Mutating a nanobody against UPF0102 protein GX402_05815

The target is UPF0102 protein GX402_05815 from a Bacteroidales bacterium: MFKNTNKEIGDLGEKIAGKYLISKGYEIVGQNIRWKKYEIDLIIKKDDWLIFVEVKTRKMGAYIPAIESINKNKLQAMSNFADNYIKEIDWNGNIRFDAVIISYSYLTPPIIKHIENLSIE

The starting nanobody, numbered sequentially along its chain, is: QVQLVESGGGLVQAGGSLRLSCAASGFAFSDYVLRWYRQAPGKEREWVAAIDLEDGDTYYADSVKGRFTISRDNAKNTVYLQMNSLKPEDTAVYYCNVVDVRSLSHLSQYWGQGTQVTVSA

Modelled complex:
């Protein structure tokens, strides 16, 4: 547990993000869903919003540039996934792309930052 | 078997207070998130507040933040929603909900029967 692989650290971050989102009144409708070469970490719903979530897990304590936006290539990939997904389920409501940033350490509770409505611009 | 029983609803004048209770049985509190929802006539059920039963963190919808407070009594396996400064728009049936968050792929939810809160002008 103490010396985890990148996959194990990412899985823990998704669990933390998912529990946080449930606590904020979201419903999780998909986890690690794949279509072609695209993958979405979490798909959640609240009210009339279907939301595609990228979970990023990073180590706390080092200065990390405040690049909390998703790069445009990733956002385009998420959009391509979402275009197919909403057709498959016949979704007629709003859609949104979010990120959840989990900053972890071994000594303190993680810090969770939820960035709503990602934009290339 | 998980059981949730809400109580404490009633009729109150605007500006008044009520305390709702959710008595829970049939599960250990760890690995669950307890949420309060409400549903006004002709409207969809809306998320109001939540408590993470593992760490005690609380969360509130913007519409109730500062007016509503979640607390718990672990000895009684009961979660409370203290509702202050009530407004007519708070009129609804209030539901207690718990989500088993041990696995994001296999979420289980349980709902109480609801308790009516009516706030008169």
């Amino acid at each position: 547990m103490f010396k985890n692989t990148n996959k194990e650290i990412g899985d823990l971050g998704e669990k933390i993000a998912g529990k946080y989102l449930i606590s904020k009144g979201y419903e999780i409708v998909g986890q690690n869903i794949r279509w072609k070469k695209y993958e979405i970490d979490l798909i959640i719903k609240k009210d009339d919003w279907l939301i595609f979530v990228e979970v990023k897990t990073r180590k706390m304590g080092a200065y990390i540039p405040a690049i909390e936006s998703i790069n445009k290539n990733k956002l385009q990939a998420m959009s391509n996934f979402a275009d197919n997904y909403i057709k498959e389920i016949d979704w007629n409501g709003n859609i949104r792309f979010d990120a959840v940033i989990i900053s972890y350490s071994y000594l303190t509770p993680p810090i969770i930052k939820h960035i709503e409505n990602l934009s290339i611009e | 078997q998980v059981q949730l029983v809400e109580s404490g609803g009633g009729l109150v004048q605007a500006g008044g207070s009520l305390r709702l209770s959710c008595a829970a049985s049939g599960f250990a509190f760890s690995d669950y998130v307890l949420r309060w929802y409400r549903q006004a006539p002709g409207k969809e059920r809306e998320w109001v507040a939540a408590i993470d039963l593992e760490d005690g963190d609380t969360y509130y919808a913007d519409s109730v933040k500062g007016r509503f407070t979640i607390s718990r009594d672990n000895a009684k396996n009961t979660v409370y929603l203290q509702m202050n400064s009530l407004k007519p728009e708070d009129t609804a049936v209030y539901y207690c909900n718990v989500v088993d968050v041990r696995s994001l792929s296999h979420l289980s939810q349980y709902w109480g029967q609801g308790t009516q809160v009516t706030v008169s002008a």

All structures and outcomes here are computed predictions, not measurements, and real binding may differ.

The first variant, V33→T + D52→E + V99→I, is predicted to be a severely impaired binder. Originally, binder V33 rests against target I22 and S23, binder V99 against I22, and binder D52 forms a salt bridge with target K19. The mutations look conservative, yet the variant cannot be placed reliably, so the starting nanobody remains the working design.

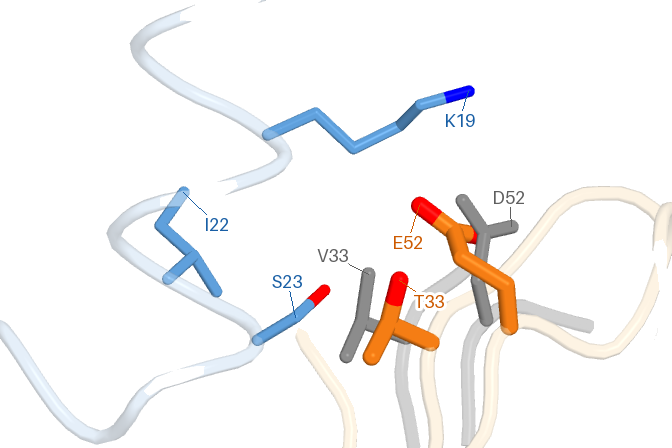
V33→T and D52→E overlaid on the starting pose, with old side chains gray, new ones orange, and target K19, I22 and S23 blue. These views use one predicted model apiece and draw its polar contacts as dashes; a bond that most other predictions lack is treated as absent in the text.

The expected effect of V33→T + R35→K on affinity is strongly detrimental. Binder R35 had hydrogen-bonded to the backbone of target I22 and Y26 while pairing with target E27. No dependable binding mode remains. Lysine keeps the charge but may be unable to bridge these partners as arginine's broad guanidinium group does.

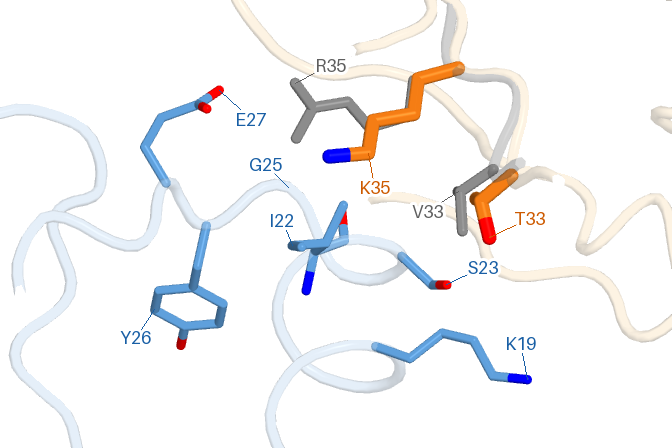
V33→T and R35→K overlaid on the starting pose, near target I22, S23, Y26 and E27.

With V33→L + R102→Q + S105→Q, affinity will probably fall sharply. Besides position 33, this alters two CDR3 hydrogen-bonding residues: binder R102, whose backbone meets target K15, and binder S105, which meets target Q31. The new complex is too uncertain to show which mutation is responsible.

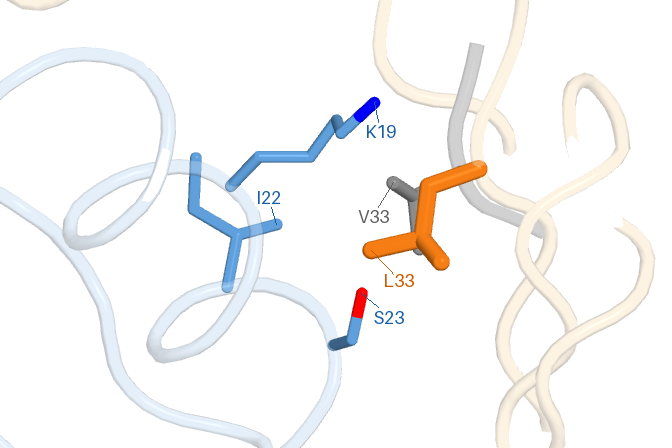
V33→L overlaid on the starting pose, beside target K19, I22 and S23.

The Y32→L + V33→I variant is predicted to bind the target better. Binder I33 keeps valine's contacts with target I22 and S23 and also reaches K19, while position 32 makes no consistent contact before or after. Isoleucine's extra carbon plausibly fills space against the target helix, though neither mutation is tested alone. This becomes the working design.

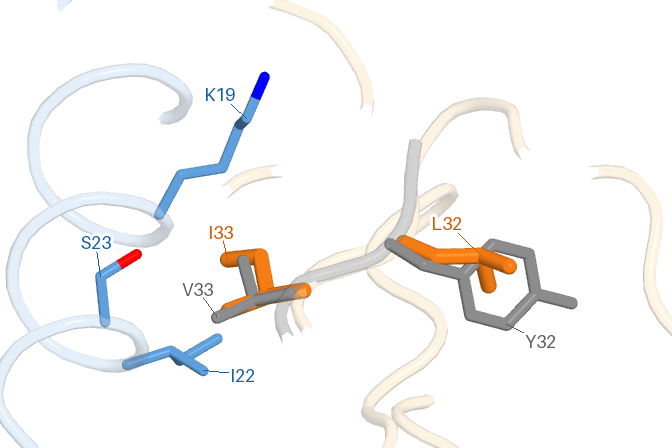
Y32→L and V33→I with target K19, I22 and S23.

For R102→E + S108→K, the computed verdict is a greatly impaired binder. Binder residue 102 loses its backbone hydrogen bond to target K15, and residue 108 has no lasting contact in either form. The nanobody shifts, breaking the links from binder R35 and Q109 to target E27 and from binder V101 to target K15. Damage can thus spread well beyond the mutated sites.

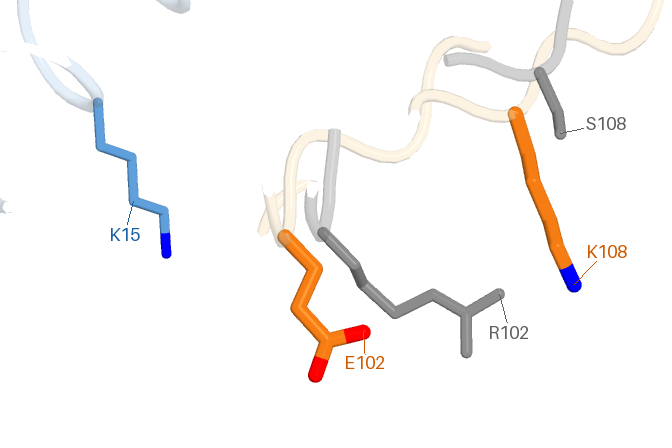
R102→E and S108→K with target K15.

R35→K + A50→I + L104→F should be highly detrimental to modelled affinity. In the working design, binder A50 touches target S23, and binder L104 nestles among target K15, G18, I28 and Q31. The variant finds no convincing placement. Larger side chains may crowd both spots, and the arginine's network is again at risk.

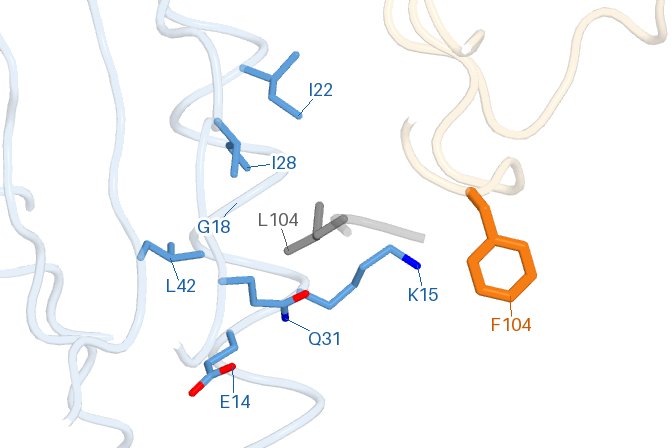
L104→F overlaid on the earlier pose, among target K15, G18, I28 and Q31.

After I33→F + L104→H + S105→Y, affinity is expected to drop steeply. Rings replace two aliphatic packing residues and a serine that only grazes target Q31. They may fit poorly against the target's helix and strand, but the predicted geometry is too unsure to confirm this.

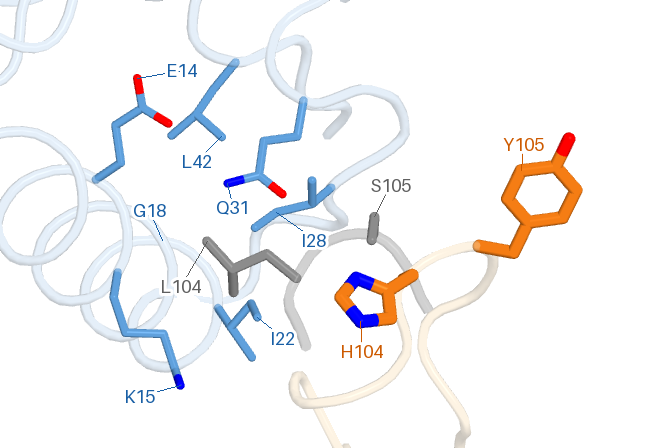
L104→H and S105→Y overlaid on the earlier pose, near target G18, I28 and Q31.

The D31→Q + V99→M variant is predicted to bind far worse. Binder D31 forms a salt bridge with target K15 in the working design, and binder V99 lies against target I22. No trustworthy complex emerges, perhaps because glutamine lacks the charge or methionine needs more room.

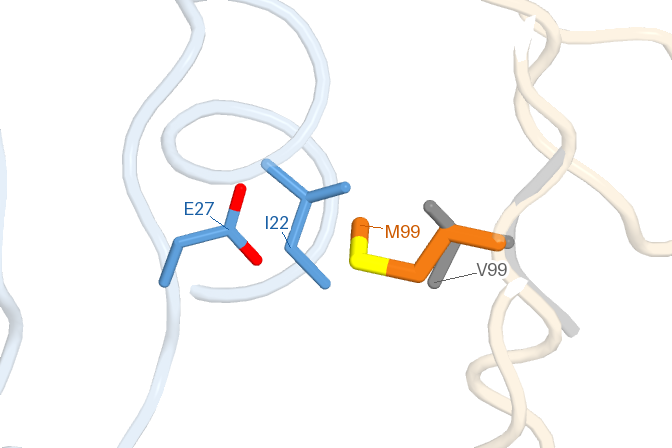
V99→M overlaid on the earlier pose, beside target I22 and E27.

D55→T + R102→E + L107→P yields an improved binder in the prediction. Binder E102 keeps the backbone hydrogen bond to target K15, and position 55 stays out of regular contact. Proline gives up leucine's packing against target I22 and I28, while binder S105 regains its hydrogen bond to target Q31. Proline may stiffen the loop helpfully, but the cause is not isolated. R102→E also appeared in a much poorer variant, so its companions seem to matter. All three mutations join the working design.

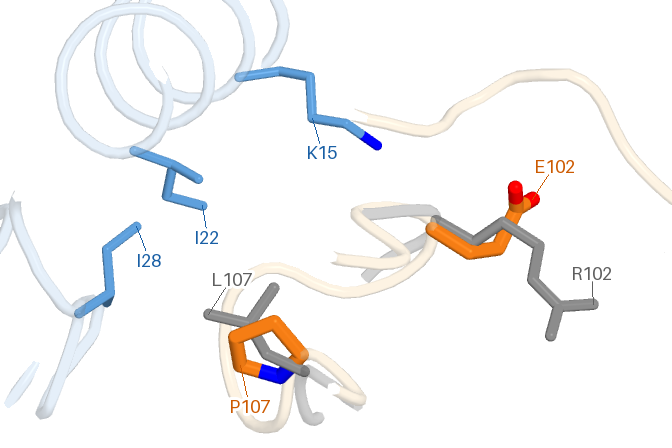
R102→E and L107→P with target K15, I22 and I28.

Essentially no effect on affinity is expected from E54→I + V101→T + P107→I. Binder residue 54 trades its salt bridge with target K19 for a glancing touch, while binder T101 preserves valine's contacts with target K15 and K19. Binder I107 only brushes target I22, and binder S105 loses its hydrogen bond. The working design stands.

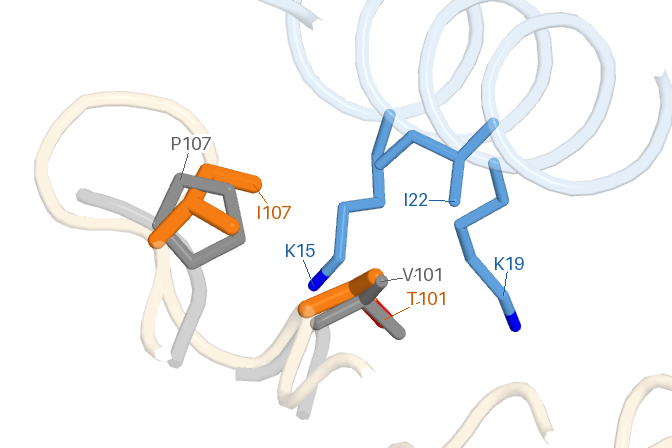
V101→T and P107→I with target K15, K19 and I22.

With just E54→I + V101→T, predicted affinity stays about level. Binder I54 makes no persistent contact, and binder T101 again behaves like the similarly shaped valine. The salt bridge from position 54 therefore looks dispensable, and comparison with the previous variant suggests that proline and isoleucine serve about equally at 107. Neither mutation is kept.

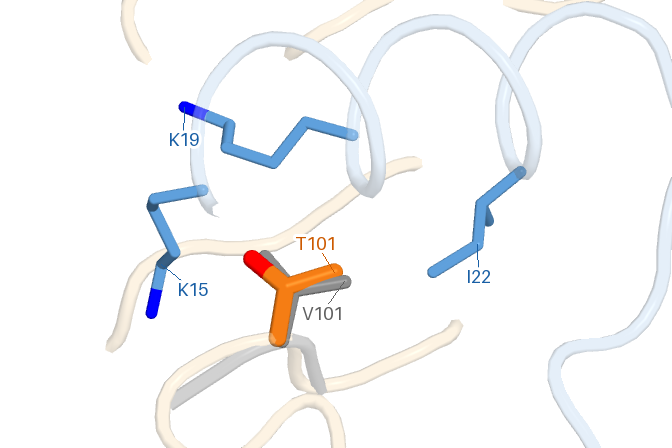
V101→T with target K15, K19 and I22.

The D52→Q + Y59→I + L104→V variant is expected to bind much worse. It removes a charge facing target K19, replaces the ring lying across target Y20, S23 and K24, and shortens the leucine that reaches target I28. Any of these could contribute, and the new contacts cannot be modelled with confidence.

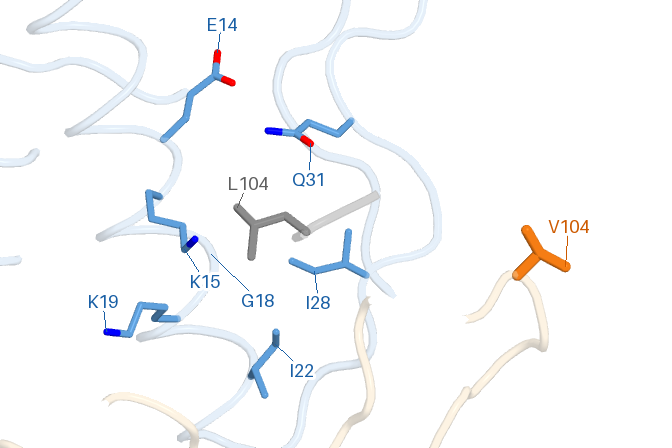
L104→V overlaid on the earlier pose, among target K15, G18, I28 and Q31.

The prediction for D31→E + D52→E + L104→Y is a badly impaired binder. Binder E31 retains aspartate's salt bridges, now to both target K15 and K19, but binder E52 no longer pairs with K19. Binder Y104 keeps leucine's packing and adds hydrogen bonds to the backbone of target E14 and K15. Meanwhile, binder E54 loses its salt bridge, and binder V101 and E102 lose their backbone bonds to target K15. The losses apparently outweigh the new bonds.

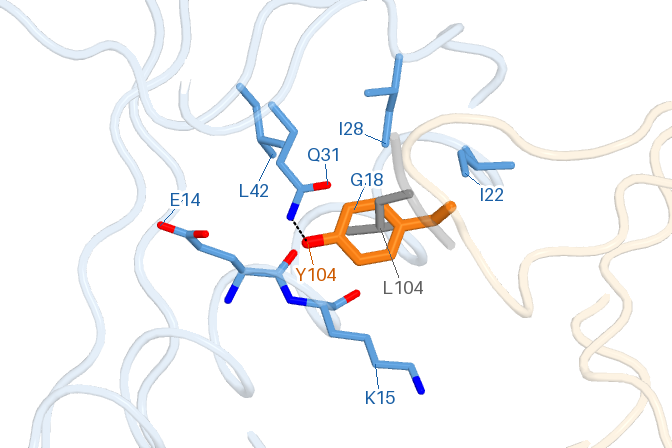
L104→Y with target E14, K15, G18, I28 and Q31.

The computed effect of D52→M + Y59→F + V99→L on affinity is very harmful. The binder gives up an acid facing target K19 and the hydroxyl on the ring beside target Y20, and adds bulk against target I22. With no credible arrangement of the two proteins, contacts cannot apportion the blame.

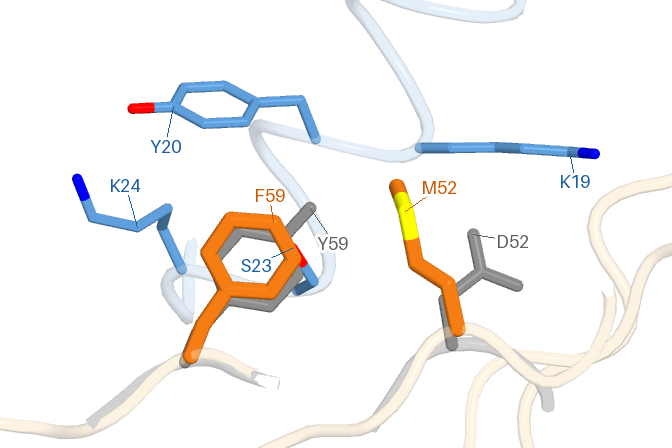
D52→M and Y59→F with target K19, Y20, S23 and K24.

Given R35→S + Y59→H + Q109→E, affinity is predicted to decrease greatly. Binder R35 and Q109 had both engaged target E27, and the variant's position is unresolved. Removing a positive charge while adding a negative one could repel that glutamate, and histidine offers less packing surface than tyrosine.

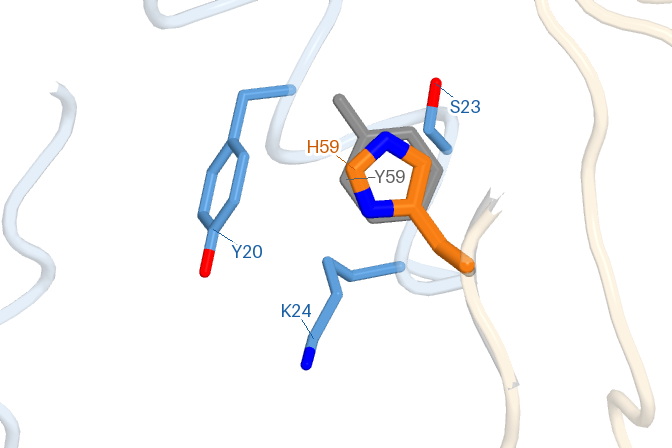
Y59→H overlaid on the earlier pose, beside target Y20, S23 and K24.

The best design carries Y32→L + V33→I + D55→T + R102→E + L107→P, has a confidently modelled interface, and is predicted to bind better than the start: QVQLVESGGGLVQAGGSLRLSCAASGFAFSDLILRWYRQAPGKEREWVAAIDLETGDTYYADSVKGRFTISRDNAKNTVYLQMNSLKPEDTAVYYCNVVDVESLSHPSQYWGQGTQVTVSA

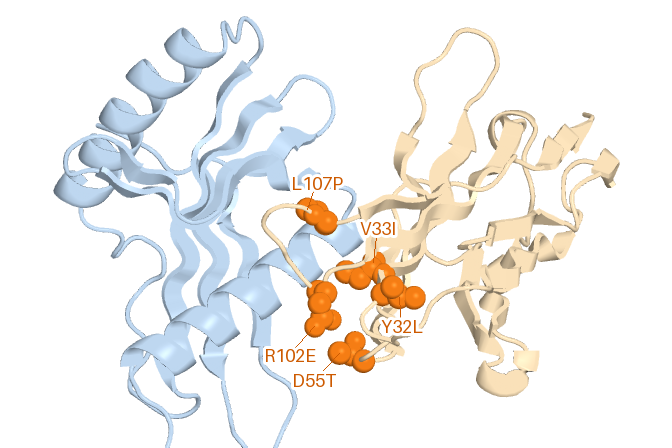
The final complex, with the target pale blue, the binder pale orange and the mutated side chains as orange spheres.

Against this target, the predictions favor aliphatic side chains along the helix bearing target G18, I22 and S23: isoleucine at binder position 33, valine at 99 and leucine at 104. Binder W47, A50 and Y59 cover the helix end around target S23. Polar contacts surround this patch, with binder D31 and D52 facing the target's lysines, the CDR3 backbone holding target K15, and binder R35 and Q109 meeting target E27.

Binder positions 54, 101 and 107 appear tolerant. The predictions argue against replacing binder R35, D52, Y59, V99 or L104, even conservatively, and against threonine, leucine or phenylalanine at 33. Because these mutations always came in combinations, each individual warning remains an inference.